Designing a nanobody against thioredoxin

The target is thioredoxin from Agaricomycotina: MSTPAVTPITSYKQFKELLESGKTFVIDFWATWCGPCRQIRPIFEKLAEKKEFTEKLEFYSVDVDEQAEIAQEVGITAMPTFIAFKDGKKLSETIGAVPAKLNALISQAVAA

The starting nanobody, numbered sequentially rather than by an antibody scheme, is: QVQLVESGGGLVQAGGSLRLSCAASGFKDGGGRGAWYRQAPGKQRELVAAINSGSEVYYADFVKGRFTISRGNAKNTVYLQMNSLSVEDTAVYYCATAEMEGPYMVLIYWGQGTQVTVSS

Backbone model:
């Protein structure tokens, strides 16, 4: 692959448009100085490359320091936080660099 | 509960230097991580620099080459050495830190802020 499968959300407007799109997607909420965030990111990126997931689910990231308004609206208080959205609503979330929980969240979001 | 105290702010002429200090206490896990943010009037808070427990550092793009974040030997103090200051660096500077709880980082204890004013 020549292009990363995880798309950074770089504006509040982009986030709002995504919520209104009717898409199912998952967001990795992270910060540069968050060690656990850095540890799990390659796993998230590998999952975002799997065709069985990308056929039904889009993968995004939000840097909470660059996008503080998004993080505040969603209520992020710990990182990493992964949140799946469907039809503009939070479907599920998991907190922490725990690959099994991340896999479960993504599998549930694909099946929804 | 983690407590943070900033110091070192003040008035400085453009091209000058300041060193900000952030003294922290009350960490459950020994600490050693910290960040500096700033906020100018009417603007959003922005990350300036950060250092994690493993001594990895991050600088915002606007800062590279001018500021250096570091940690004191005792891990309870985080410094921001600010060189080549310009008027656009005028802001309240906030020290911030986080606690680690298992596989995640809990956001944000904030200091009171210290004013940095750069005159032309």

All structures and binding effects described here come from prediction, not measurement.

Q: Binder Tyr58 rests on target Thr32, while Met105 lies against target Trp33 and Cys34 and shares a backbone hydrogen bond with Met79. Could serine in place of Tyr58 and isoleucine in place of Met105 boost binding?

A: No, predicted binding drops. No reliable pose emerges, so the cause is unclear.

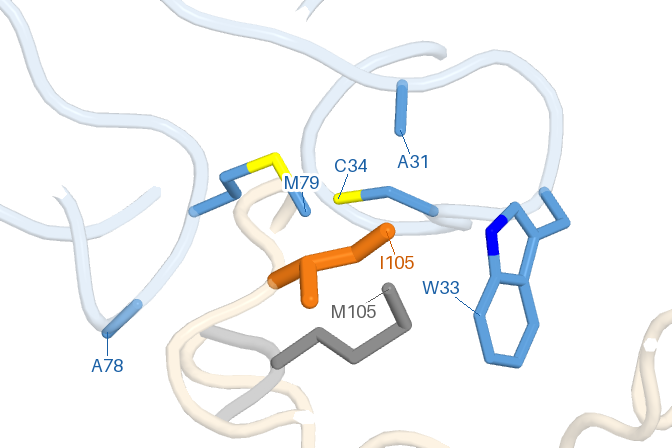
Isoleucine in place of Met105, overlaid on the earlier pose near target Trp33 and Met79, with the old side chain gray, the new orange and the target blue. In every panel, a dashed line is a polar contact in that particular model; a bond that most other predictions lack is treated as absent in the text.

Q: What verdict would you give arginine in place of that same Met105?

A: Favourable; predicted binding goes up, making this the running best. Arg105 only grazes target Pro36, Met79, Pro80, Ile95 and Gly96. Binder Arg33 gains packing on target Trp33 and a salt bridge to Asp65, and binder Arg45 meets target Gln72. The backbone bonds to target Ala97 and Thr77 pass from binder Pro103 and Leu107 to Tyr104 and Ile108, suggesting that the CDR3 loop slides by one residue.

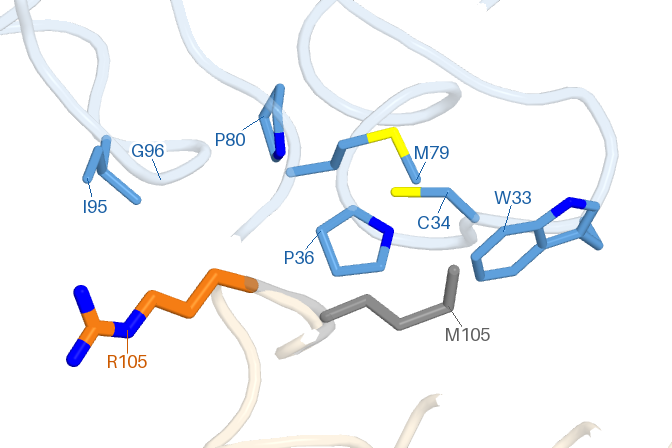
Arginine in place of Met105, near target Pro36, Met79 and Ile95.

Q: Binder Tyr104 also touches target Val98, and Ile108 leans on target Thr77 and Met79. Would phenylalanine in place of Tyr104, asparagine in place of Arg105 and valine in place of Ile108 beat the running best?

A: No, the variant is predicted to fall far short. It has no dependable pose, and no single mutation can be blamed.

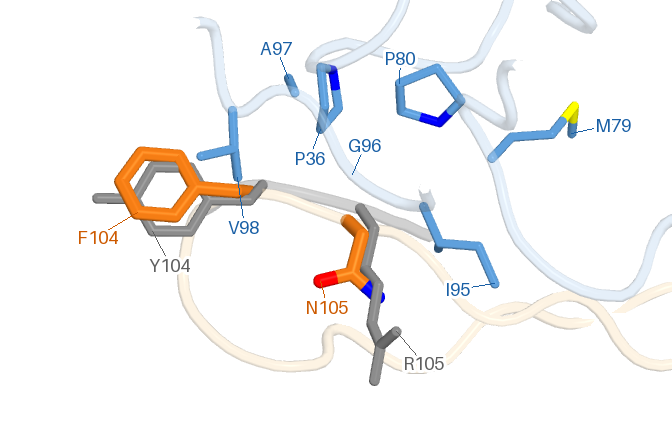
Phenylalanine in place of Tyr104 and asparagine in place of Arg105, near target Ile95 and Val98.

Q: Binder Met100 sits against target Pro36. How does predicted affinity change with tyrosine in place of Met100, leucine in place of Tyr104 and histidine in place of Ile108?

A: It falls sharply. Three contacting side chains change together, and the pose is too uncertain to interpret.

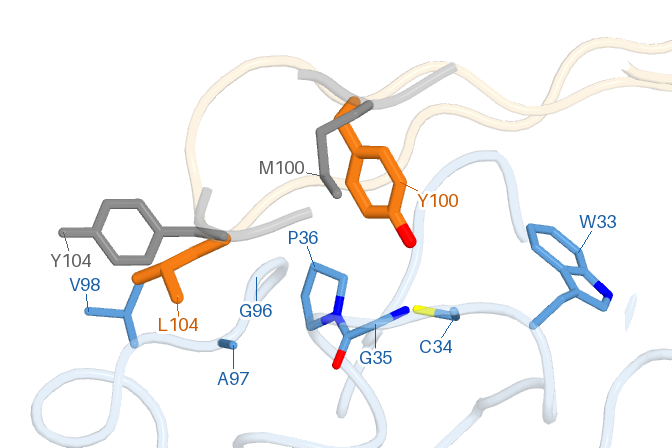
Leucine in place of Tyr104 and tyrosine in place of Met100, overlaid on the earlier pose near target Pro36 and Val98.

Q: Binder Arg33 and Ala98 both touch target Trp33. Could serine in place of Arg33, glycine in place of Ala98 and valine in place of Tyr104 strengthen binding?

A: No, predicted binding is much weaker. Smaller side chains may leave the tryptophan uncovered, but there is no trustworthy pose to check.

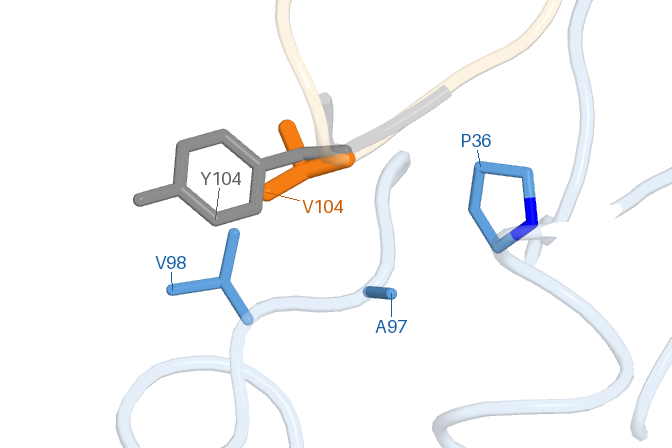
Valine in place of Tyr104, near target Ala97 and Val98.

Q: Binder Arg33 also pairs with target Asp65. How would you judge tryptophan in place of Arg33, isoleucine in place of Tyr104 and methionine in place of Ile108?

A: Unfavourable; predicted binding goes down steeply. Both backbone bonds survive, and the new tryptophan and methionine touch target Trp33, but the salt bridge disappears. Hydrophobic contact may be a poor substitute for arginine, although this round cannot isolate that.

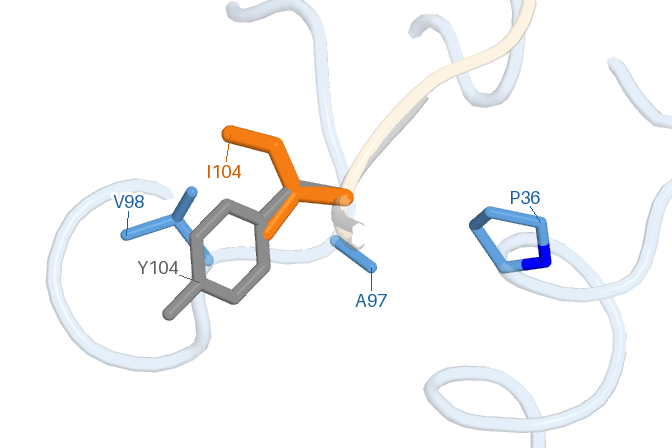
Isoleucine in place of Tyr104, near target Ala97 and Val98.

Q: Binder Gly32 and Gly102 make no lasting contact, and Leu107 brushes target Thr77 and Ala78. Would isoleucine in place of Gly32, aspartate in place of Gly102 and alanine in place of Leu107 outdo the running best?

A: Yes, by prediction, and all three carry forward. Ile32 grazes target Trp33, Asp102 finds no steady partner and Ala107 keeps the same light touches, so the contacts hardly explain the gain.

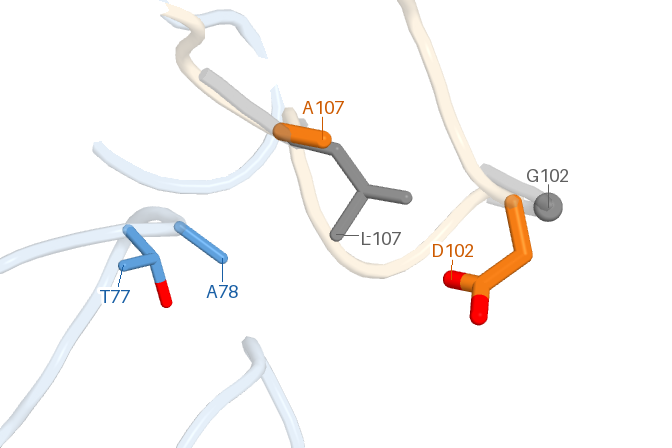
Alanine in place of Leu107 and aspartate in place of Gly102, with target Thr77 and Ala78.

Q: Binder Asn52 and Glu99 lack steady contacts, while Tyr104 still meets target Ala97 and Val98. What happens with threonine in place of Asn52, valine in place of Glu99 and glycine in place of Tyr104?

A: Predicted affinity rises, and all three stay. Gly104 gives up target Val98 but keeps the Ala97 bond, which needs no side chain. Binder Gln44 gains hydrogen bonds to the target backbone at Ala68 and Glu69. Binder Tyr37 trades target Ala68 for Asp65, and Arg45 loses its packing on target Ala68 and its hydrogen bond to Gln72. Glycine's flexibility may let the binder resettle, though the other mutations could contribute.

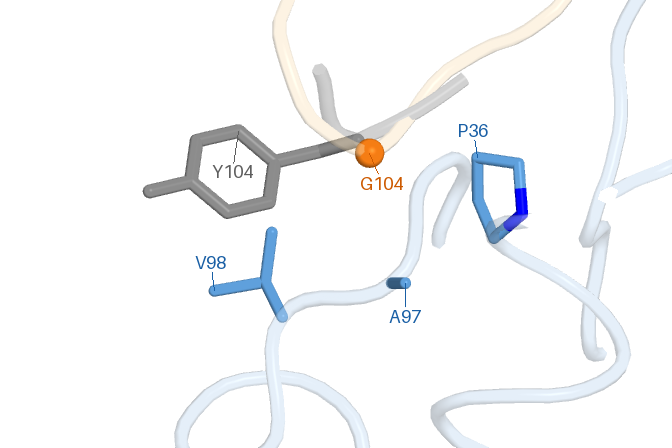
Glycine in place of Tyr104, near target Ala97 and Val98.

Q: Could glycine in place of Met100, which still covers target Pro36, improve binding?

A: No, predicted binding weakens. The proline contact goes, as do those new Gln44 bonds, despite some added packing elsewhere. Methionine's nonpolar chain probably suits the proline ring.

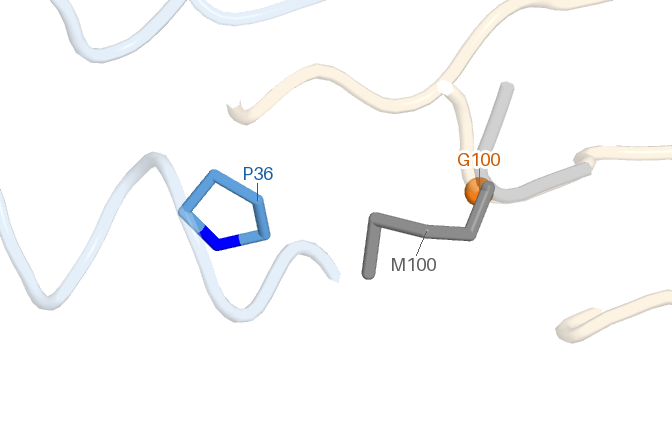
Glycine in place of Met100, near target Pro36.

Q: Binder Arg105 now rests on target Ala78 and Ile95, and Ile108 on target Trp33 and Met79. What is your verdict on glutamine in place of both Arg105 and Ile108?

A: Favourable; predicted binding goes up, and both are kept. Gln105 retains target Ile95, and Gln108 retains target Trp33 and the Thr77 bond. Binder Pro103 and Val106 gain packing on target Val98 and Trp33 respectively, perhaps outweighing the loss of Arg33's salt bridge.

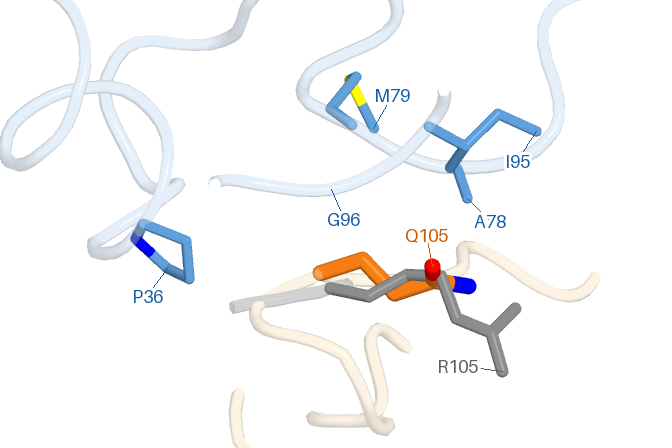
Glutamine in place of Arg105, near target Ala78 and Ile95.

Q: Would tyrosine in place of Pro103, now against target Val98, beat the running best?

A: Probably not; they are predicted to be about even, so proline stays. Tyrosine skims target Ile95 through Val98, apparently exchanging one firm contact for several faint ones.

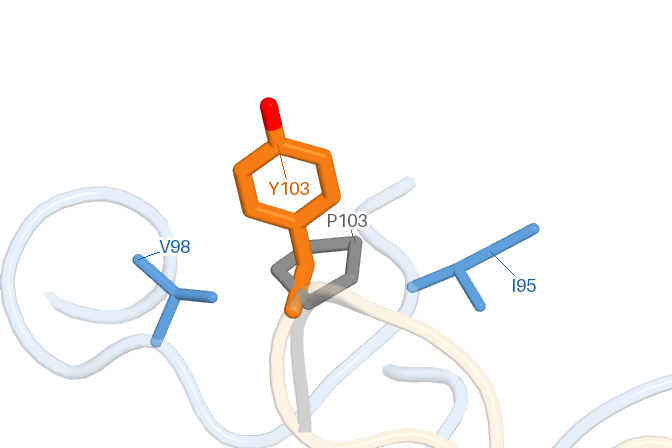
Tyrosine in place of Pro103, near target Ile95 and Val98.

Q: Binder Arg33 and Gln108 touch target Trp33, and Gly104 bonds to target Ala97. What follows from leucine in place of Arg33, phenylalanine in place of Gly104 and serine in place of Gln108?

A: Predicted affinity plunges. Without a credible pose, the reason stays open.

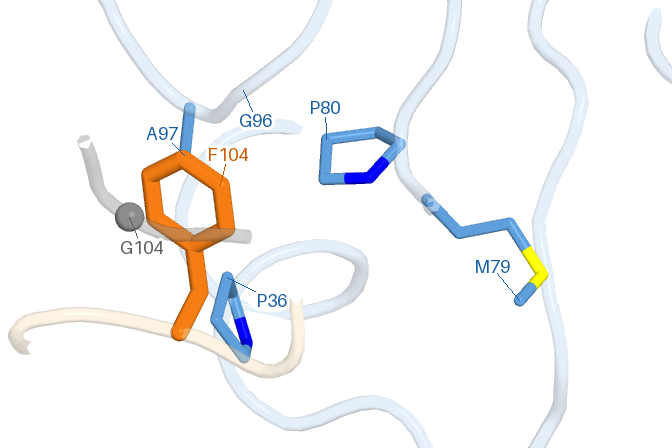
Phenylalanine in place of Gly104, overlaid on the earlier pose near target Gly96 and Ala97.

Q: Could tyrosine in place of Arg33 alone, beside target Trp33, boost binding?

A: No, predicted binding drops greatly. Tyrosine still meets the tryptophan, but binder Pro103 loses target Val98. Arginine's charge may help near target Asp65 even without a steady salt bridge.

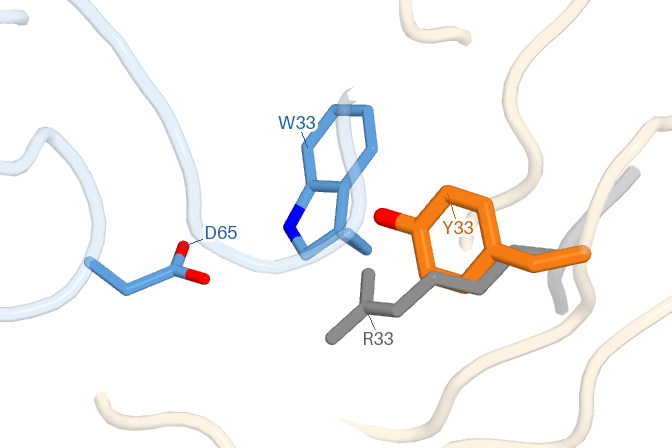
Tyrosine in place of Arg33, near target Trp33 and Asp65.

Q: How would you rate methionine in place of Arg33 and tyrosine in place of Pro103, the neighbours of target Trp33 and Val98?

A: Very unfavourable for predicted binding. Met33 keeps the tryptophan contact and Tyr103 makes a backbone bond to target Ala97, but binder Gln44 loses its bond to target Glu66 and its packing on Ala68. Since Tyr103 alone is neutral, losing arginine is the likelier cause.

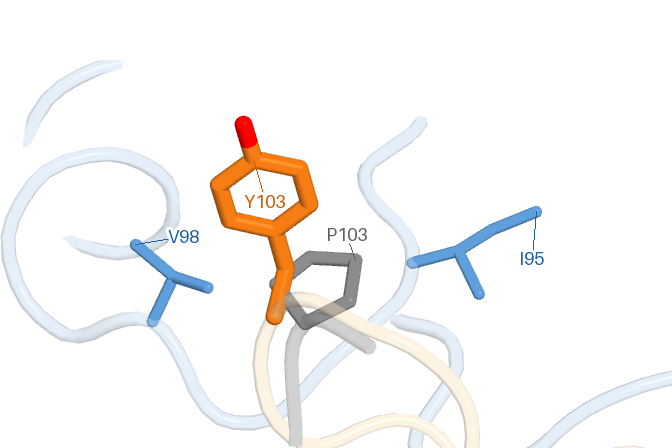
Tyrosine in place of Pro103, beside target Ile95 and Val98.

Q: Binder Ala98, Val106 and Gln108 all touch target Trp33, and Val106 also meets target Cys34, Pro36 and the Met79 backbone. Would glycine in place of Ala98 and isoleucine in place of both Val106 and Gln108 surpass the running best?

A: No, it is predicted to trail far behind. The loop's bonds to target Met79 and Thr77 persist, but Ile106 loses target Cys34, Ile108 leaves target Trp33 and Gly98 scarcely reaches it. Binder Gln44 also loses contacts. Looser packing around the tryptophan is a plausible cause.

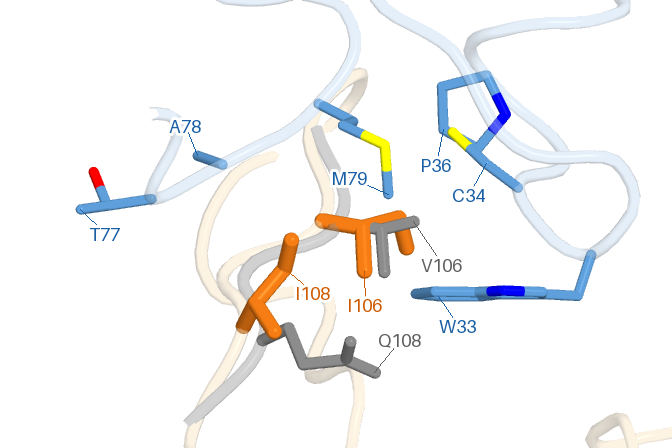
Isoleucine in place of Val106 and Gln108, near target Trp33, Cys34 and Met79.

Q: Binder Ala107 lightly touches target Thr77 and Ala78. What does aspartate in place of Ala107 do to predicted affinity?

A: It falls steeply. Those touches remain and Arg33 regains its salt bridge, but binder Gln44 loses bonds to target Glu66 and Ala68. A carboxylate probably pays for shedding water beside these uncharged residues.

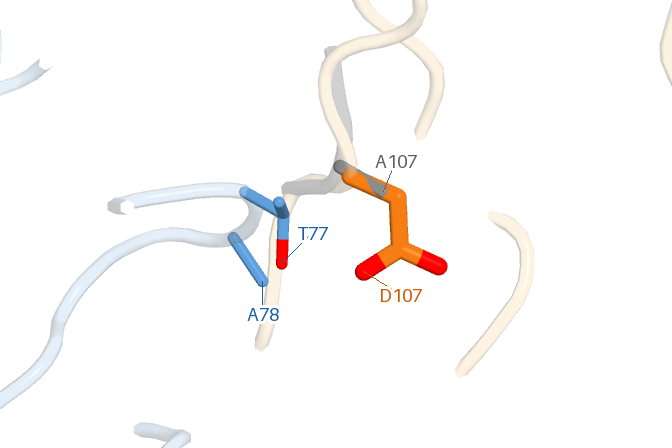
Aspartate in place of Ala107, near target Thr77 and Ala78.

The overall best comes from round ten and is predicted to bind far better than the start: QVQLVESGGGLVQAGGSLRLSCAASGFKDGGIRGAWYRQAPGKQRELVAAITSGSEVYYADFVKGRFTISRGNAKNTVYLQMNSLSVEDTAVYYCATAVMEDPGQVAQYWGQGTQVTVSS

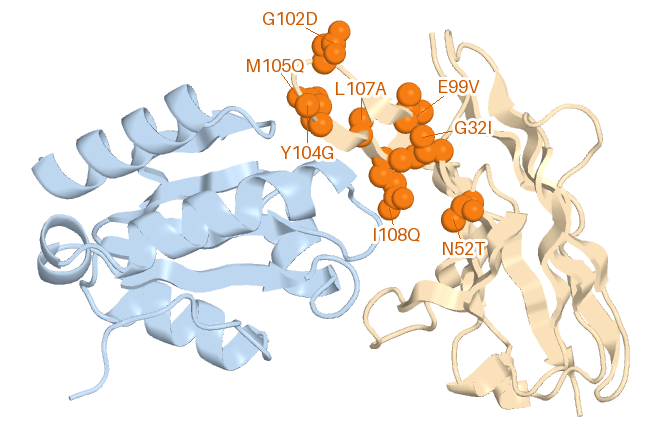
The final complex, with the target pale blue, the binder pale orange and the mutated side chains as orange spheres.

The predictions favour surrounding target Trp33 with binder Arg33, small Ala98, compact Val106 and Gln108, while nonpolar Met100 covers target Pro36. Binder Gly104, Val106 and Gln108 anchor the loop through backbone bonds to target Ala97, Met79 and Thr77, and binder Pro103 and Gln105 rest on target Val98 and Ile95. In the framework, polar Tyr37, Gln44 and Arg45 engage the target from Asp65 to Gln72. The predictions discourage trading binder Arg33 for an uncharged residue, stripping Met100 of its side chain, or putting a negative charge at position 107.